The target is a TIR domain-containing protein from Bacteroidales: MEYFSEAHFRAITNRMSLYEQRTYSDNYQGLPMNEQFDIFLSYNISDSDVVKGIFYALSNMGFKVYLDCIVDANMKRNETDKNTAKRIQQRLKNSKSLIYAQSPDAGKSNWMPWELGVVDGHTGKCMIMPVTKDAKPVSPRREYLLLYPYIMPYGIREEMRVFTEQYSIYGEDINSYIRK

The starting design is a 65-residue minibinder: MRERLEREARRLEAQTEAVFRRMVADKQRTGRPGAEIRAKYAPELDRLWDRYVEVQQQLEELDRQ

All structures and binding outcomes here come from prediction, and none has been measured.

The binder lays two helices across a largely helical site. Helix 1 sets F20, M23 and V24 against a target patch around Y144 and L147, while K27 forms a salt bridge with target E165. Helix 2 runs from R38, beside target L147 and Y148, past W49 and Y52 to E60 and R64, which hydrogen-bond to the target backbone between K82 and A85. Throughout, residues numbered up to 65 are the binder's, and higher numbers are the target's. Each variant is made from the reference, the best design so far.

## Variant 1: M23F, G34K, L45V

With M23F in helix 1 and G34K and L45V in helix 2, predicted affinity falls sharply. In the reference, M23 rests on target L147, the G34 backbone bonds to E165, and L45 meets V119. The variant cannot be placed reliably on the target, so there are no new contacts to explain the fall. The starting design stays.

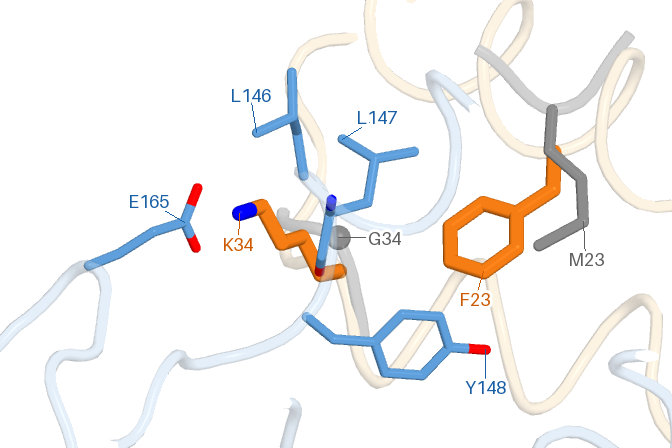
G34K and M23F near target L146, L147, Y148 and E165, with old side chains gray, new ones orange and target residues blue. Each close-up shows one of several predicted models, with close polar atoms joined by dashes; only those that persist from model to model count as bonds in the text.

## Variant 2: W49H, Y52F

The helix 2 pair W49H and Y52F scores above the reference. W49 lay against target Q89, L116 and V119, whereas the smaller H49 meets Q89, W114 and V118. Position 52 sheds its hydroxyl and moves from M112 to W114. Elsewhere, E13 reaches W114 and Q28 bonds to E143, although I37 leaves L147. The binder seems to resettle around the target's tryptophan, a good partner for aromatic rings. Both substitutions carry forward.

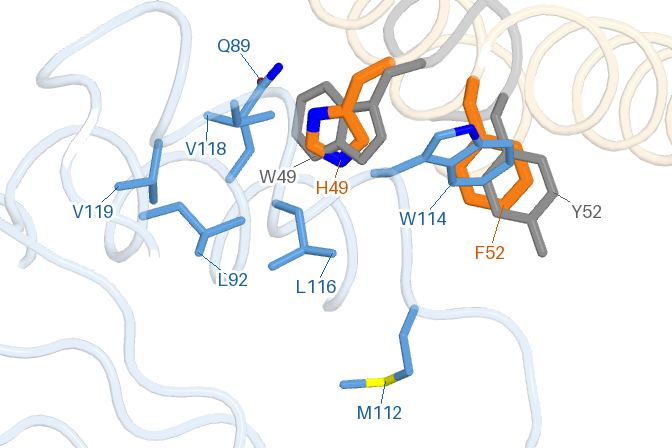
W49H and Y52F with target Q89, M112, W114, L116, V118 and V119.

## Variant 3: T16W, F20W, Q56P

T16W, F20W and Q56P together score far below the reference. On helix 1, W16 adds target M112 and G117 to its W114 contact, and W20 trades P113 for M112 and L147. P56 nearly loses the contact Q56 made with A85. Proline probably disturbs helix 2, though the two bulky rings may also shift the fit.

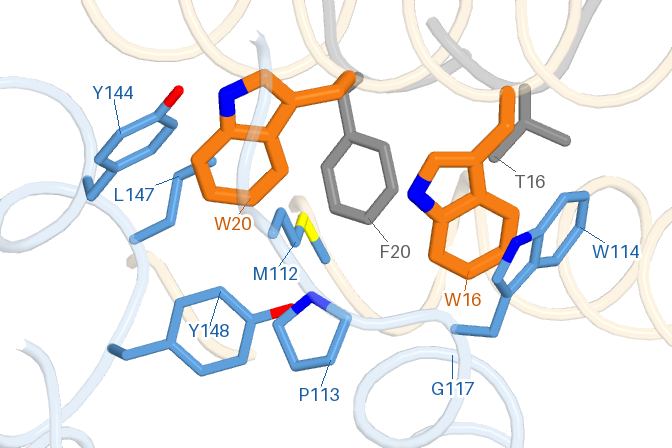
F20W and T16W among target M112, P113, W114, G117, Y144 and L147.

## Variant 4: L12D, F52W, E60M

Combining L12D, F52W and E60M lowers predicted affinity. Position 12 stays at the fringe, and W52 keeps target W114 while adding A85. M60 lies along D81 to N83 but lacks the carboxylate that bonded to the backbone of T84 and A85. Losing those bonds is a plausible cause, though it is not isolated.

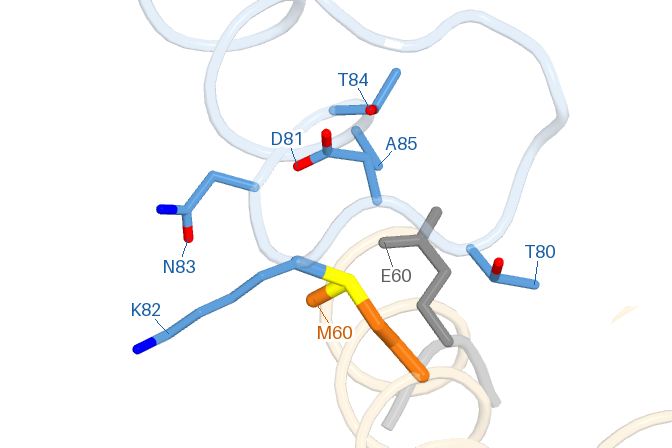
E60M beside the target stretch from T80 to A85.

## Variant 5: E13D, K27T

E13D and K27T, both in helix 1, bring a large fall in predicted affinity. D13 no longer reaches target W114, and T27 keeps L147 but loses the salt bridge to E165. Both new residues are also poorer helix formers, which may add to the cost.

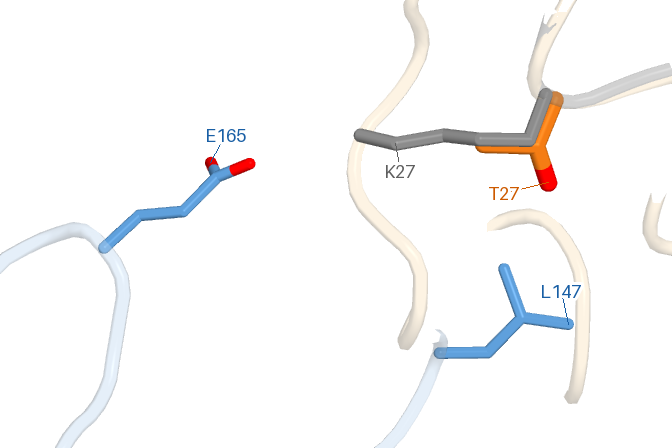
K27T with target L147 and E165.

## Variant 6: R38M, H49N

The variant carrying R38M and H49N scores far below the reference. M38 still touches target D120 and Y148, but it cannot replace arginine's salt bridge to D120 or its bond to the L147 backbone. N49 hydrogen-bonds to Q89 and stays against W114 and V118, now without a ring. Either the lost charge or the lost ring could matter.

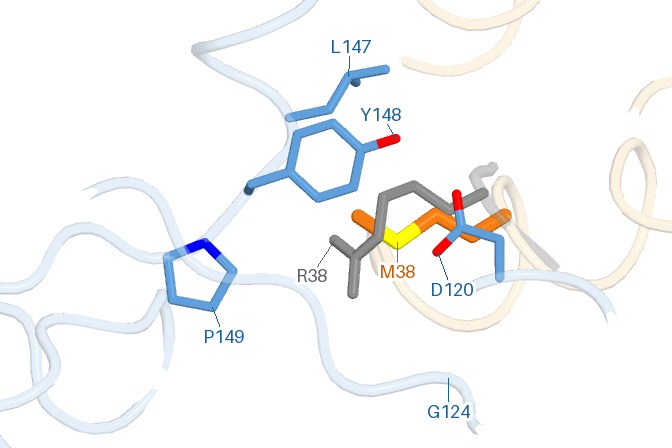
R38M with target D120, L147 and Y148.

## Variant 7: F20Y, G34K, H49Y

With F20Y, G34K and H49Y, predicted affinity rises. Y20 keeps target P113 and Y144, adds Y148, and bonds to the P113 backbone, as its new hydroxyl allows. Where G34 only grazed the target, K34 lies against L147 and E165 and hydrogen-bonds to E165 and the L146 backbone. Y49 retains histidine's partners and extends to the nonpolar L92.

Any of these gains may contribute. G34K also appeared in variant 1, so a poor combination need not rule out each of its parts. All three substitutions enter the reference.

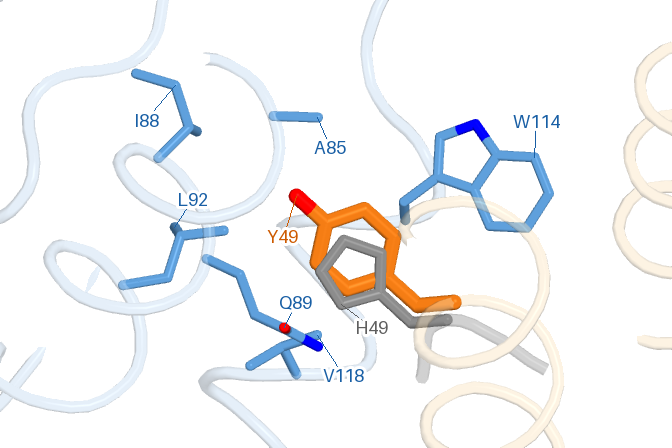
H49Y with target Q89, L92, W114 and V118.

## Variant 8: Y20F, F52Y, V53L

Two reversions, Y20F and F52Y, together with V53L, score below the new reference. F20 loses the bond to target P113 and the contact with Y148. Y52 still meets W114, while L53 gives up K86 and nearby Y49 leaves Q89. The result fits a useful hydroxyl at position 20, but the helix 2 changes may share the blame.

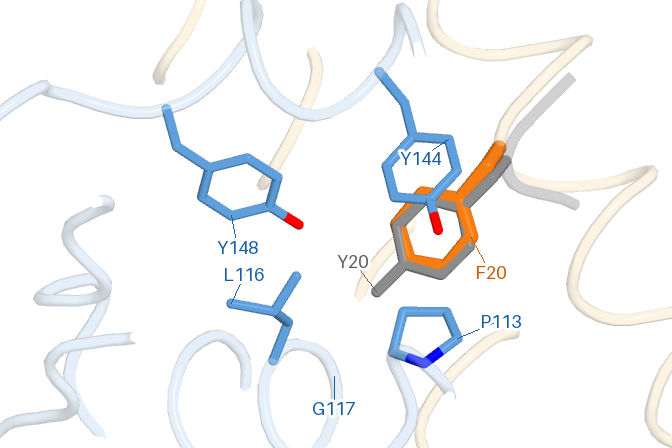
Y20F with target P113, Y144 and Y148.

## Variant 9: E13D, P33V

E13D with the loop substitution P33V sends predicted affinity steeply down. D13 only brushes target W114, and position 33 remains marginal to E165. These small contact changes do not explain so large a fall. Aspartate may weaken helix 1, or proline may be needed to shape the turn between the helices.

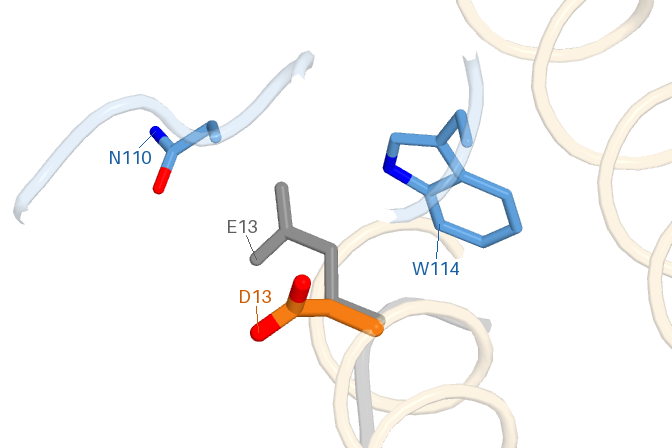
E13D near target N110 and W114.

## Variant 10: K34G, D46E, E60D

K34G, D46E and E60D, all in helix 2, score below the reference. E46 gains a salt bridge to target K93 and a hydrogen bond to H122. However, G34 keeps only its backbone bond to E165, and D60, one carbon shorter than glutamate, loses the bonds to T84 and A85. The losses at the two ends of the helix appear to outweigh the gain in the middle.

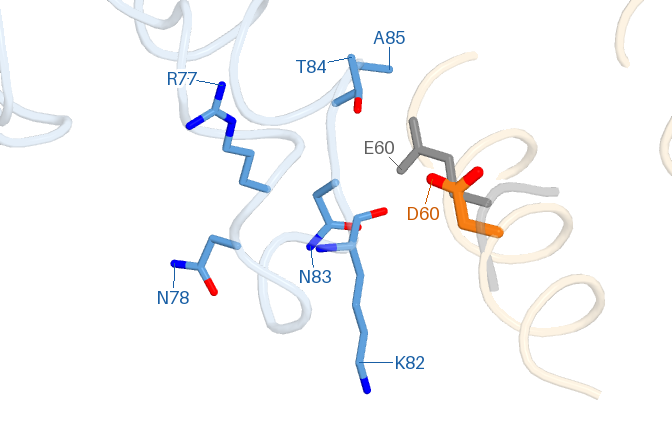
E60D with target K82, N83, T84 and A85.

## Variant 11: E13S, D46I

E13S and D46I leave predicted affinity about the same, and the reference stands. I46 settles against target G121 and H122, where aspartate hardly engaged the surface. S13 largely lets go of W114, suggesting that this contact is dispensable, unless the gain at position 46 masks its loss.

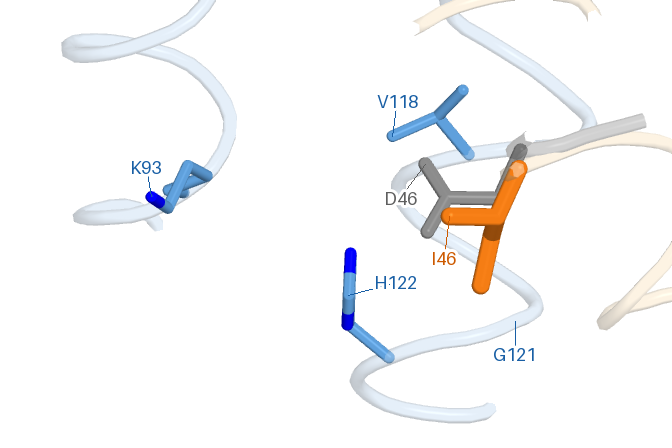
D46I with target K93, V118, G121 and H122.

## Variant 12: L12K, K34Q, R38Q

With L12K, K34Q and R38Q, the design scores far below the reference. K12 gains contact with target W114. Q34 bonds to the L147 backbone but loses L146 and E165, while Q38 merely touches D120, without the salt bridge, the L147 bond or the Y148 contact. As in variant 6, removing R38 accompanies a large fall, which points to a need for its charge and reach.

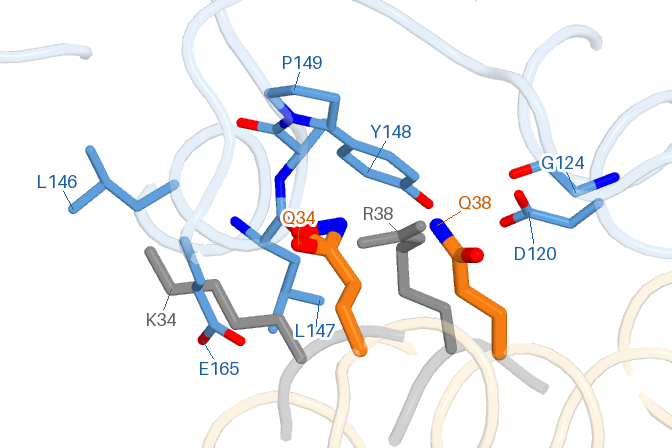
R38Q and K34Q with target D120, L146, L147, Y148 and E165.

## Variant 13: E13S, Q28K

The helix 1 pair E13S and Q28K scores level with the reference and is not kept. K28 replaces a hydrogen bond to target E143 with a salt bridge, perhaps an even trade once the cost of desolvating the charges is paid. S13 again drifts from W114 without an evident penalty.

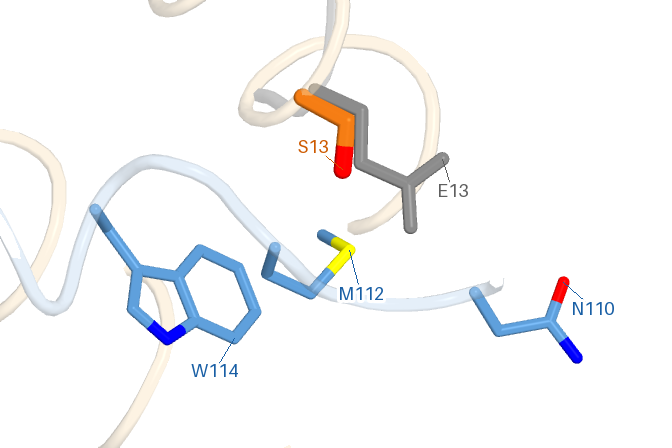
E13S near target N110, M112 and W114.

## Variant 14: E13Q, V53I, Q57I

After E13Q, V53I and Q57I, predicted affinity is essentially unchanged, so the reference holds. Q13 has no stable partner, I53 sits more loosely than valine at target A85 and Q89, and I57 adds N83 to its K86 contact. D50 also loses its bond to Q89. These changes may be minor, or they may cancel.

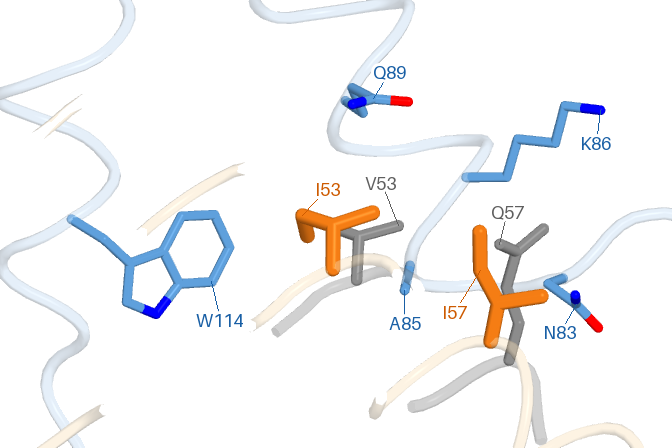
V53I and Q57I with target N83, A85, K86 and Q89.

## Variant 15: D46I, Q57I

Pairing D46I with Q57I scores about even with the reference, and neither is adopted. The isoleucines repeat their earlier contacts, I46 with target G121 and H122 and I57 with N83 and K86, while Q56 leaves A85. Extra nonpolar surface seems to earn little against these mostly polar neighbours.

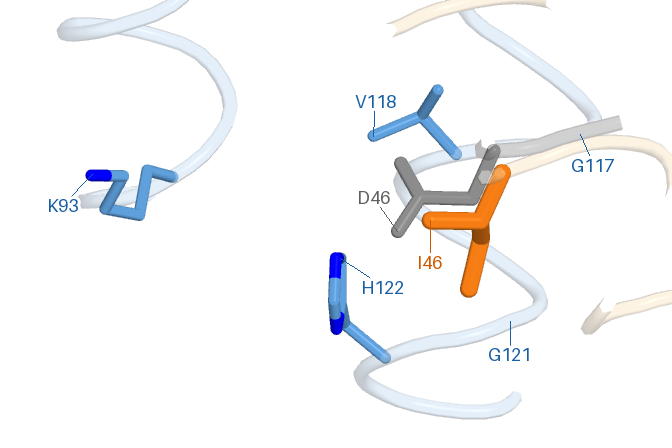
D46I beside target G117, V118, G121 and H122.

## Variant 16: V24A, Y49W

V24A and Y49W make predicted affinity fall a long way. A24 loses valine's contacts with target E143 and Y144, and the nearby bond from Q28 to E143 disappears. W49 exchanges L92 for W111. A gap under helix 1, an oversized ring on helix 2, or both could be responsible.

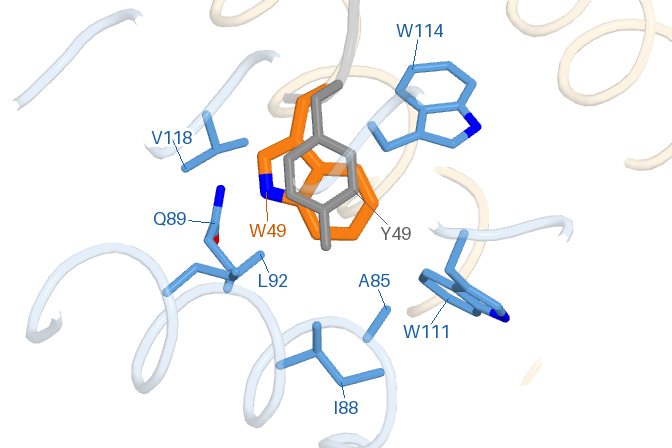
Y49W with target Q89, L92, W111, W114 and V118.

## Final design

The best design is variant 7: MRERLEREARRLEAQTEAVYRRMVADKQRTGRPKAEIRAKYAPELDRLYDRFVEVQQQLEELDRQ

It differs from the start by F20Y, G34K, W49Y and Y52F. It scores far above the starting design, and its interface is predicted with confidence.

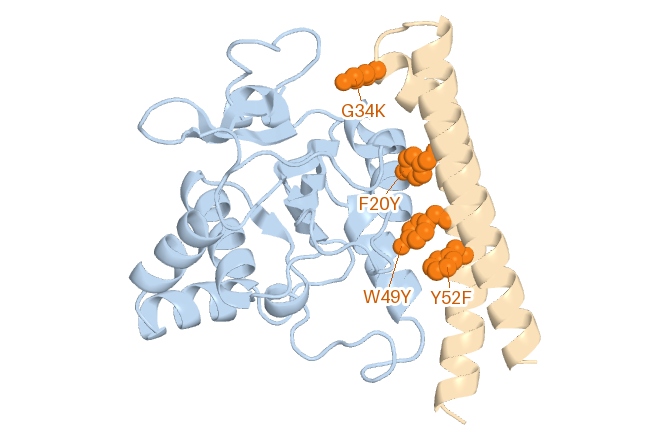
The whole final complex, with the target pale blue, the binder pale orange and the side chains of Y20, K34, Y49 and F52 as orange spheres.

## What the target wants

At the centre, the predictions favor aromatic side chains of moderate size: Y49 against target L92, W114 and V118, F52 on W114, and Y20 against Y144 and Y148 with a bond to the P113 backbone. Beside them, nonpolar M23 and V24 cover L147 and Y144.

At one end, they favor long, positive side chains, with K27 and K34 near target E165 and R38 paired with D120. At the other, they favor a glutamate at position 60, long enough to reach the backbone of T84 and A85. Positions 28, 46 and 57 appear tolerant, and position 13 accepts serine or glutamine.

The changes to avoid are those seen in lower-scoring variants: removing the positive charges, replacing E60, shrinking V24, putting tryptophan at the central aromatic positions, or introducing poor helix formers such as D13 and P56. Because every substitution came with others, each of these preferences is an inference from combinations.